# Side-chain recognition between a nanobody and a SnoaL-like protein

The target, a SnoaL-like domain-containing protein from Paenisporosarcina: MKNQLTLIVAAKWQQYWNERNIDGLLKLTDEHVEVVDDKESNFGLQSLVKRIIRTGMTLKTLNSYVKEEKLVLKHRGIWKSDDGLVIKEAMIYSYIIMKNGKVAYLKQFECPEDAEAESGISIPIETKSTLSSYNT

The starting binder, a nanobody: QVQLQESGGGLVQSGGSLRLSCAASRNIRSFSILGWYRQAPGNQRELVASIVSRSFIIYVDSVKGRFTISRDIAENTVYLQMNSLNPEDTAVYYCKGIANGEGSYLNYWGKGTQVTVSS

Backbone model:
């Protein structure tokens, strides 16, 4: 029950982020949310809002890993230019902590090993040969 | 077809004021993010001020206390009141809107209006 609710909330939160549905996003976010940016912690809903207005990124969630109130979301990150063309894709790992059914912590990584070390959640890593064989 | 149209730019002496307007061809409540950006020659476009959702107003530090962003829902217009202008504020000013979409979002930009501040 608790893990399922955590996953449902995180999925909806990520959907609202991708849609720039700010009202929906903030309803699922703790008012004292911690947002980590360049190793600095920033607090409050205004910090999350500042983060989202600075980025042109959307995140397609591929896998979710949950341990109690902690999650790591494995995403394919997609950055678009002002005219809507995809200019970059990269793997992004979002470490999220829930508090009372709301997002209370966000830190993002490009390296899965760093996300694993910070979260304590094991993240399966595919071999290079497997990845290079399926490029679709 | 969504259009954003800026007006109110021009030449002004240092210490002066200008008010920029951005008229939208659609209900401005449909934008989750509305804002003003500027671009000086040789620089990248930078955020100046933004209204996010109904509650959050963000300013870049260099304009805090001098510029005020606002909107008029009935007129479908976003404003930027610029006071105490200095030559470093000289730039093309752009209106930007972001609307939510299914699974993503859409960016809308105006064509820009020139602001020139003489010393």
């Amino acid at each position: 029950m608790k893990n399922q609710l955590t996953l449902i909330v995180a999925a909806k939160w990520q959907q609202y982020w991708n849609e720039r549905n700010i009202d929906g996003l903030l309803k699922l976010t703790d008012e004292h949310v911690e947002v980590v940016d360049d190793k600095e912690s920033n607090f409050g809903l205004q910090s999350l809002v500042k983060r989202i207005i600075r980025t042109g990124m959307t995140l397609k969630t591929l896998n979710s890993y949950v341990k109690e109130e902690k999650l790591v979301l494995k995403h394919r990150g997609i950055w678009k230019s002002d005219d809507g063309l995809v200019i970059k894709e990269a793997m992004i790992y979002s470490y999220i902590i829930m508090k009372n059914g709301k997002v209370a912590y966000l830190k993002q990584f490009e390296c899965p090993e760093d996300a694993e070390a910070e979260s304590g959640i094991s993240i399966p890593i595919e071999t290079k040969s497997t990845l290079s064989s399926y490029n679709t | 077809q969504v259009q954003l149209q800026e007006s109110g730019g021009g030449l002004v002496q240092s210490g002066g004021s200008l008010r920029l307007s951005c008229a939208a061809s659609r209900n401005i409540r449909s934008f989750s993010i509305l804002g003003w950006y500027r671009q000086a020659p040789g620089n990248q476009r930078e955020l100046v001020a933004s209204i996010v959702s109904r509650s959050f107003i963000i300013y870049v530090d260099s304009v805090k206390g001098r510029f005020t962003i606002s909107r008029d829902i009935a007129e479908n217009t976003v404003y930027l009141q610029m006071n105490s202008l200095n030559p470093e504020d000289t730039a093309v000013y752009y209106c930007k809107g972001i609307a939510n979409g299914e699974g993503s979002y859409l960016n809308y930009w105006g064509k820009g209006t020139q602001v020139t501040v003489s010393s």

Numbering is sequential along each chain, not by an antibody scheme. The site spanned two largely helical stretches of the target. One presented Glu19, Ile22, Asp23 and Leu26, with Arg20 and Asn21 in an intervening loop; the other presented Leu45, Gln46, Val49, Lys50 and Ile53. The binder's CDR2 lay across both, CDR1 reached Arg20, Ile22 and Ile53, and CDR3 met the region around Arg20.

All structures and binding outcomes here are computer predictions, not measurements. Every change was made in the binder, and each mutant was built from and compared with the best design so far.

## 1. F56L+G101L

What F56L+G101L did, in essence, was reduce predicted binding. In CDR2, Phe56 had covered the target's Leu26, Leu45, Gln46 and Val49, whereas leucine reached only the last two. The binder's Ile58 also lost the target's Ile53, while CDR3 position 101 stayed peripheral. Reduced nonpolar coverage may have outweighed a new backbone hydrogen bond from the binder's Ile57 to the target's Gln46. Neither change was kept.

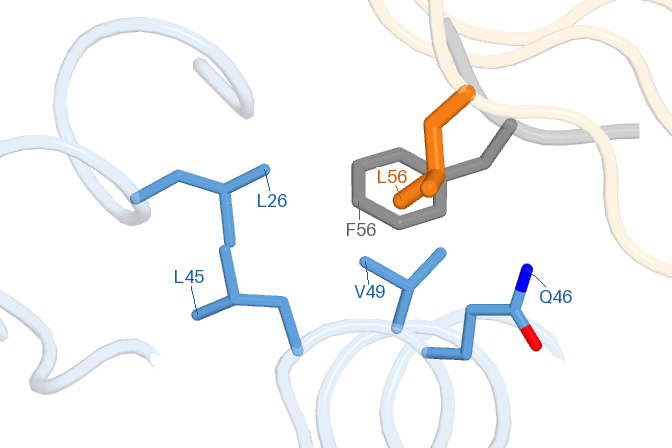
F56L beside the target's Leu26, Leu45, Gln46 and Val49, with the old side chain gray, the new one orange and target residues blue. Throughout, dashed lines are the polar contacts of just the one model drawn; the description keeps to bonds found in a majority of the models.

## 2. N100L+Y105F

The N100L+Y105F mutation compromised predicted affinity and was set aside. In CDR3, Leu100 lay against the target's Glu19 and Asn21, a polar setting for a hydrocarbon side chain. Phe105 still rested on the target's Arg20 and Thr58 but lacked the hydroxyl with which tyrosine had bonded to the target's Gly56 backbone. Either change could have been responsible.

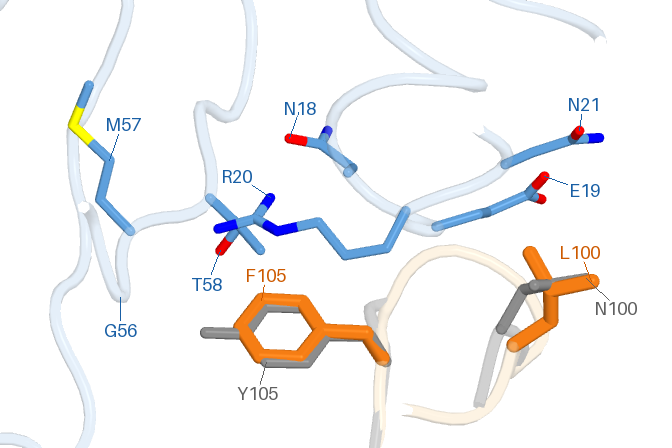
Y105F and N100L near the target's Glu19, Arg20, Asn21, Gly56 and Thr58.

## 3. I33Y+F56L+S104Q+Y105D

For I33Y+F56L+S104Q+Y105D, predicted binding fell sharply. No reliable complex was obtained, so the new contacts were unknown. Tyrosine may have crowded the space where CDR1's Ile33 met the target's Ile22 and Ile53, and aspartate removed the ring that had rested on the target's Arg20. All four changes were dropped.

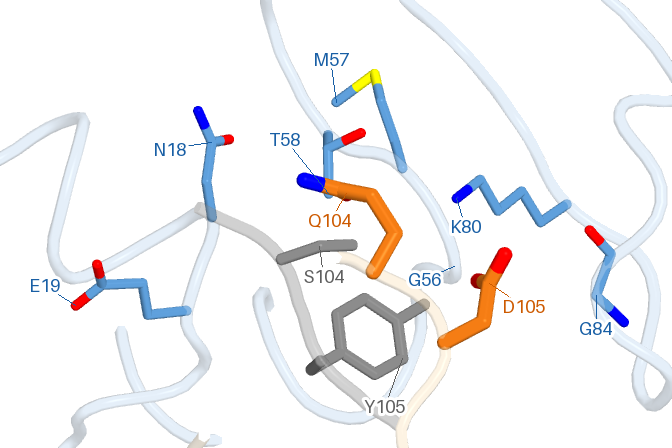
Y105D and S104Q, drawn on the earlier design's pose, near the target's Asn18, Glu19, Gly56 and Thr58.

## 4. S53M+N100H

Under S53M+N100H, predicted affinity dropped steeply, and the mutant was discarded. CDR2's Ser53 had touched the target's Ile22 and hydrogen-bonded to its Asp23, a bond methionine's side chain cannot donate. Histidine added bulk beside the target's Asn21. Crowding was plausible at both places, but the modelled complex was too uncertain to show it.

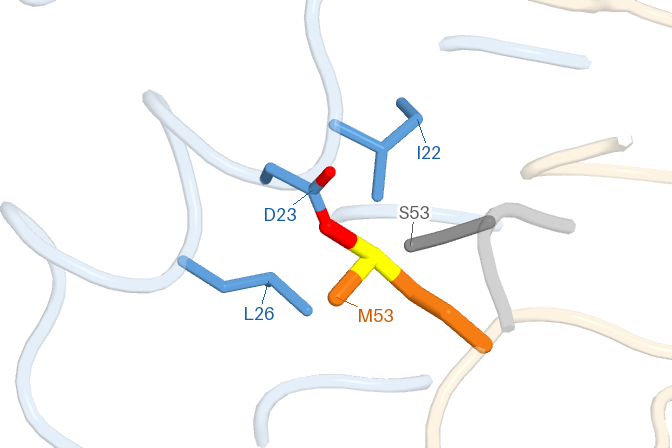
S53M beside the target's Ile22, Asp23 and Leu26.

## 5. I58D+N100K

Applied to this binder, I58D+N100K was predicted to be highly detrimental. CDR2's Ile58 had packed against the target's Gln46, Lys50 and Ile53. Aspartate kept only Ile53, though it formed a salt bridge with the target's Arg54. Lys100 found no stable partner, and the binder's Gly103 lost its backbone bond to the target's Glu19. The new ion pair apparently could not repay these losses, and neither change was retained.

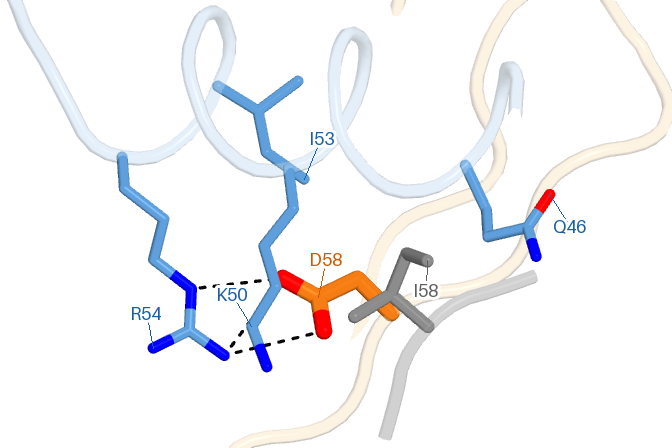
I58D among the target's Gln46, Lys50, Ile53 and Arg54.

## 6. I58V+N100S

The effect of I58V+N100S was to boost predicted binding. Asn100 had merely rested against the target's Asn21, but the shorter serine hydrogen-bonded to the backbone of Glu19, Arg20 and Asn21, suggesting a close fit for a small hydroxyl. Val58 preserved nonpolar contact with the target's Lys50 and Ile53, and the binder's Ile57 gained a backbone bond to the target's Gln46. Their separate contributions were unknown, and both changes were carried forward.

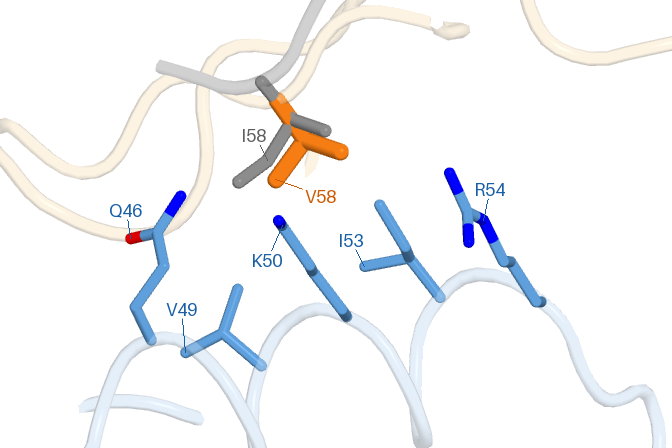
I58V among the target's Gln46, Val49, Lys50, Ile53 and Arg54.

## 7. Y59L+E102Y+G103D+Y105R

The Y59L+E102Y+G103D+Y105R mutation severely compromised predicted affinity, leaving no trustworthy arrangement of the two proteins. Positions 59 and 102 had been marginal, but Gly103 had bonded through its backbone to the target's Glu19, and Tyr105 had lain on its Arg20. Aspartate and arginine may each have faced a like charge there. None of the changes was kept.

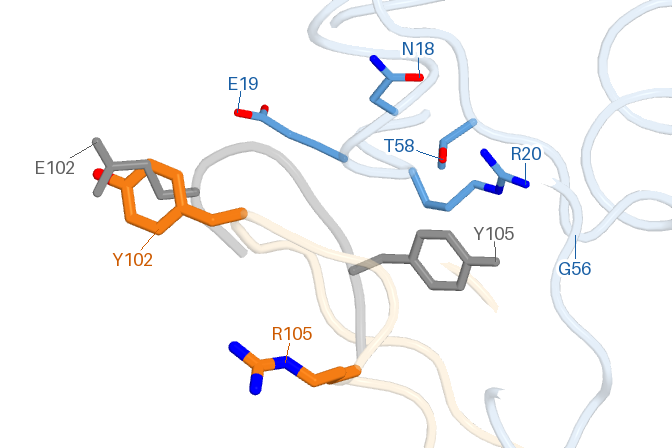
Y105R and E102Y, drawn on the earlier design's pose, near the target's Glu19, Arg20, Gly56 and Thr58.

## 8. I33A+S104G

With I33A+S104G, predicted binding went up, and both changes were adopted. Alanine gave up most of Ile33's contact with the target's Ile22 and Ile53, while position 104 still only grazed its Asn18 and Glu19. Elsewhere, the binder's Arg54 regained a salt bridge to the target's Asp23, and framework Trp109 bonded to the target's Asp82 backbone, although the binder's Leu47 and Ser100 lost some contact. Smaller residues may have let the loops settle, but the local contacts did not explain the gain.

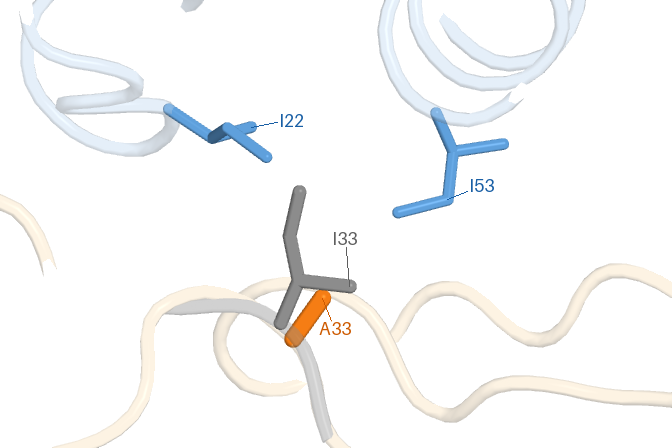
I33A beside the target's Ile22 and Ile53.

## 9. S100E+G104E

Under S100E+G104E, predicted affinity went down markedly. Glu100 hydrogen-bonded to the target's Asn21 but gave up serine's bond to the Glu19 backbone and brought a negative charge close to that same acidic residue. Glu104 hovered nearby with little contact. Repulsion was the likely cause, and the pair was rejected.

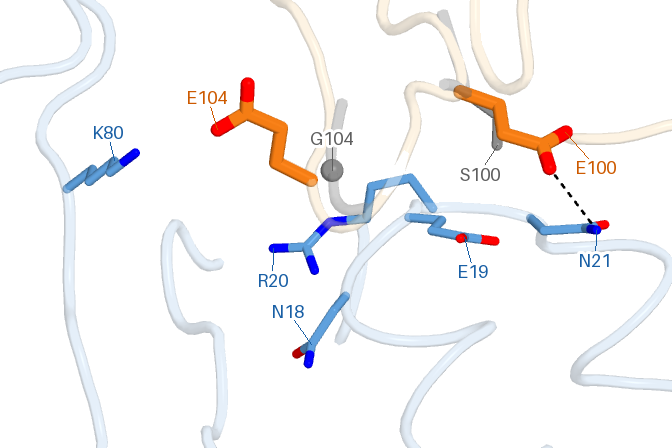
S100E and G104E near the target's Asn18, Glu19, Arg20, Asn21 and Lys80.

## 10. R54S+S55G+F56L+G101L

Applied to the best design so far, R54S+S55G+F56L+G101L was predicted to be beneficial, and all four changes were kept. In CDR2, Ser54 replaced arginine's salt bridge to the target's Asp23 with backbone and side-chain hydrogen bonds, while neighboring Ser53 lost its own bond to that residue. Leu56 lay on the target's Leu45 and Gln46; positions 55 and 101 contributed little directly. The binder's Ser32 also gained a bond to the target's Ile22 backbone, and framework Leu47 returned to the target's Ile53.

Because F56L+G101L had lowered predicted binding in mutant 1, the gain probably arose from R54S and S55G reshaping the loop, or depended on the changes adopted in between.

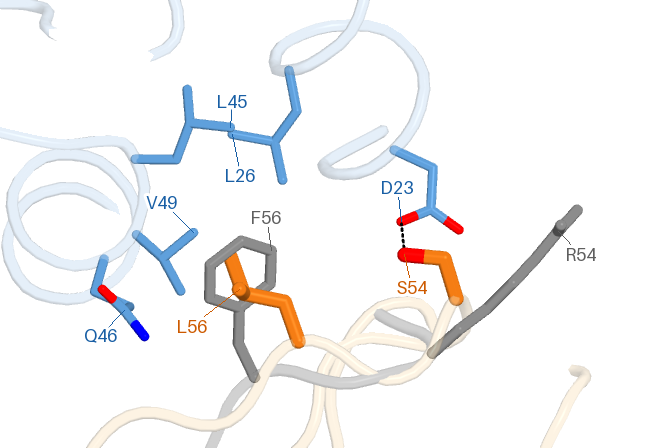
F56L and R54S beside the target's Asp23, Leu26, Leu45, Gln46 and Val49.

## 11. S32A+L56A

What S32A+L56A did was weaken predicted binding. Without its hydroxyl, CDR1 position 32 lost its bonds to the backbone of the target's Arg20 and Ile22, and Ala56 no longer reached the target's Leu45 or Gln46. Gains elsewhere, including a salt bridge from the binder's Asp61 to the target's Lys50, apparently fell short of compensating. Both changes were dropped.

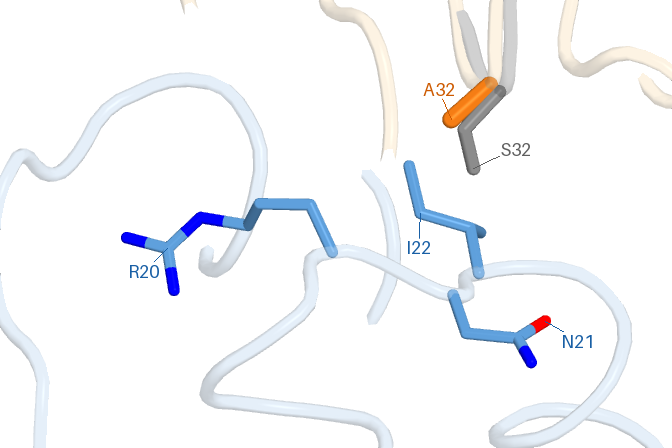
S32A beside the target's Arg20, Asn21 and Ile22.

## 12. S54V+E102P

The S54V+E102P mutation largely spared predicted affinity. Val54 kept the backbone bond to the target's Asp23 and substituted packing for serine's side-chain bond, suggesting that the hydroxyl was dispensable. Pro102, like the glutamate before it, only brushed the target's Glu19. With no clear gain, the pair was not adopted.

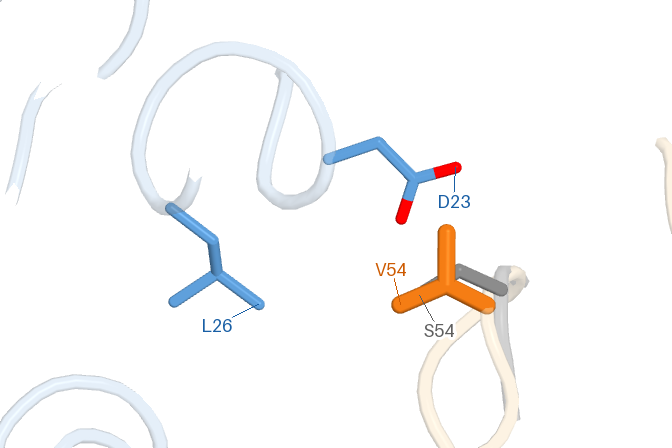
S54V beside the target's Asp23 and Leu26.

## 13. S32V+V58K

For S32V+V58K, predicted binding declined sharply, and no dependable complex emerged. Valine could not reproduce Ser32's side-chain bonds to the target backbone. Lysine introduced a long, positive side chain where Val58 had fitted against the target's Gln46, Val49 and similarly positive Lys50. Either could have disrupted the interface, and neither was kept.

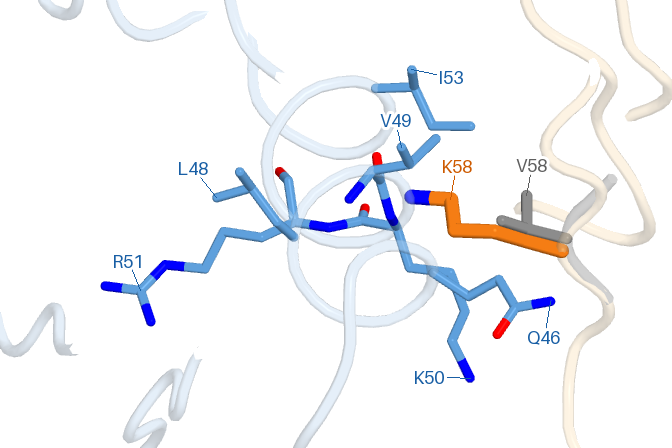
V58K, drawn on the earlier design's pose, among the target's Gln46, Val49, Lys50 and Ile53.

## 14. I57H+Y59E

Under I57H+Y59E, predicted affinity held about steady. CDR2 position 57 scarcely met the target's Gln46 before or after. Glu59 lost tyrosine's backbone bond to the target's Lys50 and formed no salt bridge in its place. Both side chains appeared peripheral, and the best design so far stood.

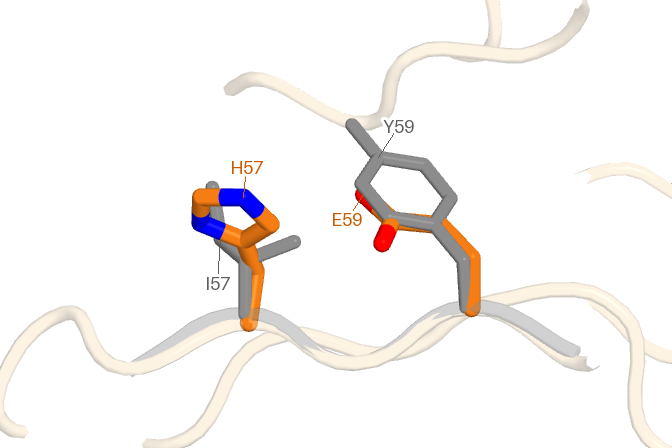
I57H and Y59E, with no target residue near enough to be drawn.

## 15. I98M+S100D

In this binder, I98M+S100D was predicted to be detrimental. CDR3's Met98 preserved isoleucine's contacts with the target's Arg20 and Ile53. Asp100 remained against the target's Asn21 but lost the bond to its Glu19 backbone, and the binder's Ser32 lost its bond to the target's Ile22. This pointed more toward aspartate than methionine, although the two were not separated. Neither was retained.

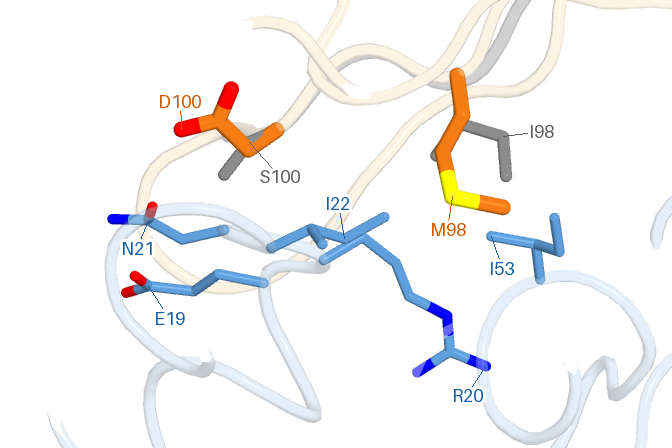
I98M and S100D near the target's Glu19, Arg20, Asn21, Ile22 and Ile53.

## 16. Y59S+L101Q

What Y59S+L101Q did was leave predicted binding much as it was. Ser59 kept the bond to the target's Lys50, which used the binder's backbone and so needed no aromatic ring. Gln101 stayed as marginal to the target's Glu19 as leucine had been. The changes were not carried forward.

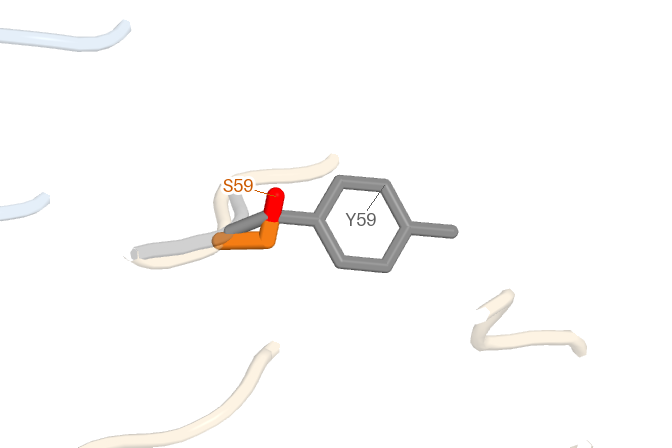
Y59S, with no target residue near enough to be drawn.

## What the target favors

The best design overall was mutant 10, carrying I33A+R54S+S55G+F56L+I58V+N100S+G101L+S104G. Its modelled interface was confident, and its predicted binding was far better than that of the starting nanobody.

Its sequence: QVQLQESGGGLVQSGGSLRLSCAASRNIRSFSALGWYRQAPGNQRELVASIVSSGLIVYVDSVKGRFTISRDIAENTVYLQMNSLNPEDTAVYYCKGIASLEGGYLNYWGKGTQVTVSS

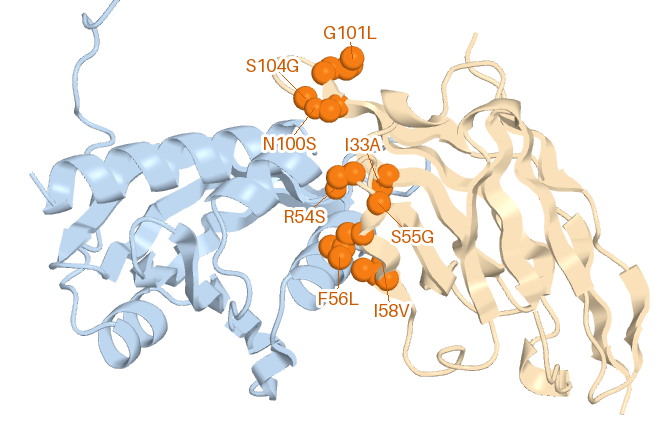
The whole final complex, with the target pale blue, the binder pale orange and the side chains that differ from the start as orange spheres.

Although changes were always tested in groups, the predictions favored small hydroxyl side chains at binder positions 32 and 100, where serines bonded to the target backbone between Glu19 and Ile22. They also favored nonpolar coverage of the target's Leu45–Ile53 stretch, supplied by the binder's Leu47, Val52, Leu56 and Val58. The binder's Ile98 and Tyr105 covered the target's Arg20, and its Gly103 backbone engaged Glu19. Framework Tyr37 and Trp109, never varied, met the target's Ile53 and Asp82.

Small residues suited binder positions 33 and 104. At position 54, serine and valine served about equally, both keeping a backbone bond to the target's Asp23. Positions 57, 59, 101 and 102 tolerated varied side chains.

The predictions argued against charge at binder position 58, charge or bulk at 100, loss of the hydroxyl at 32, alanine at 56 and replacement of Tyr105. Mutants with larger residues at 33, 53 or 103 also fared poorly. Overall, the modelled site rewarded close packing and hydrogen bonds involving the backbone more consistently than added salt bridges.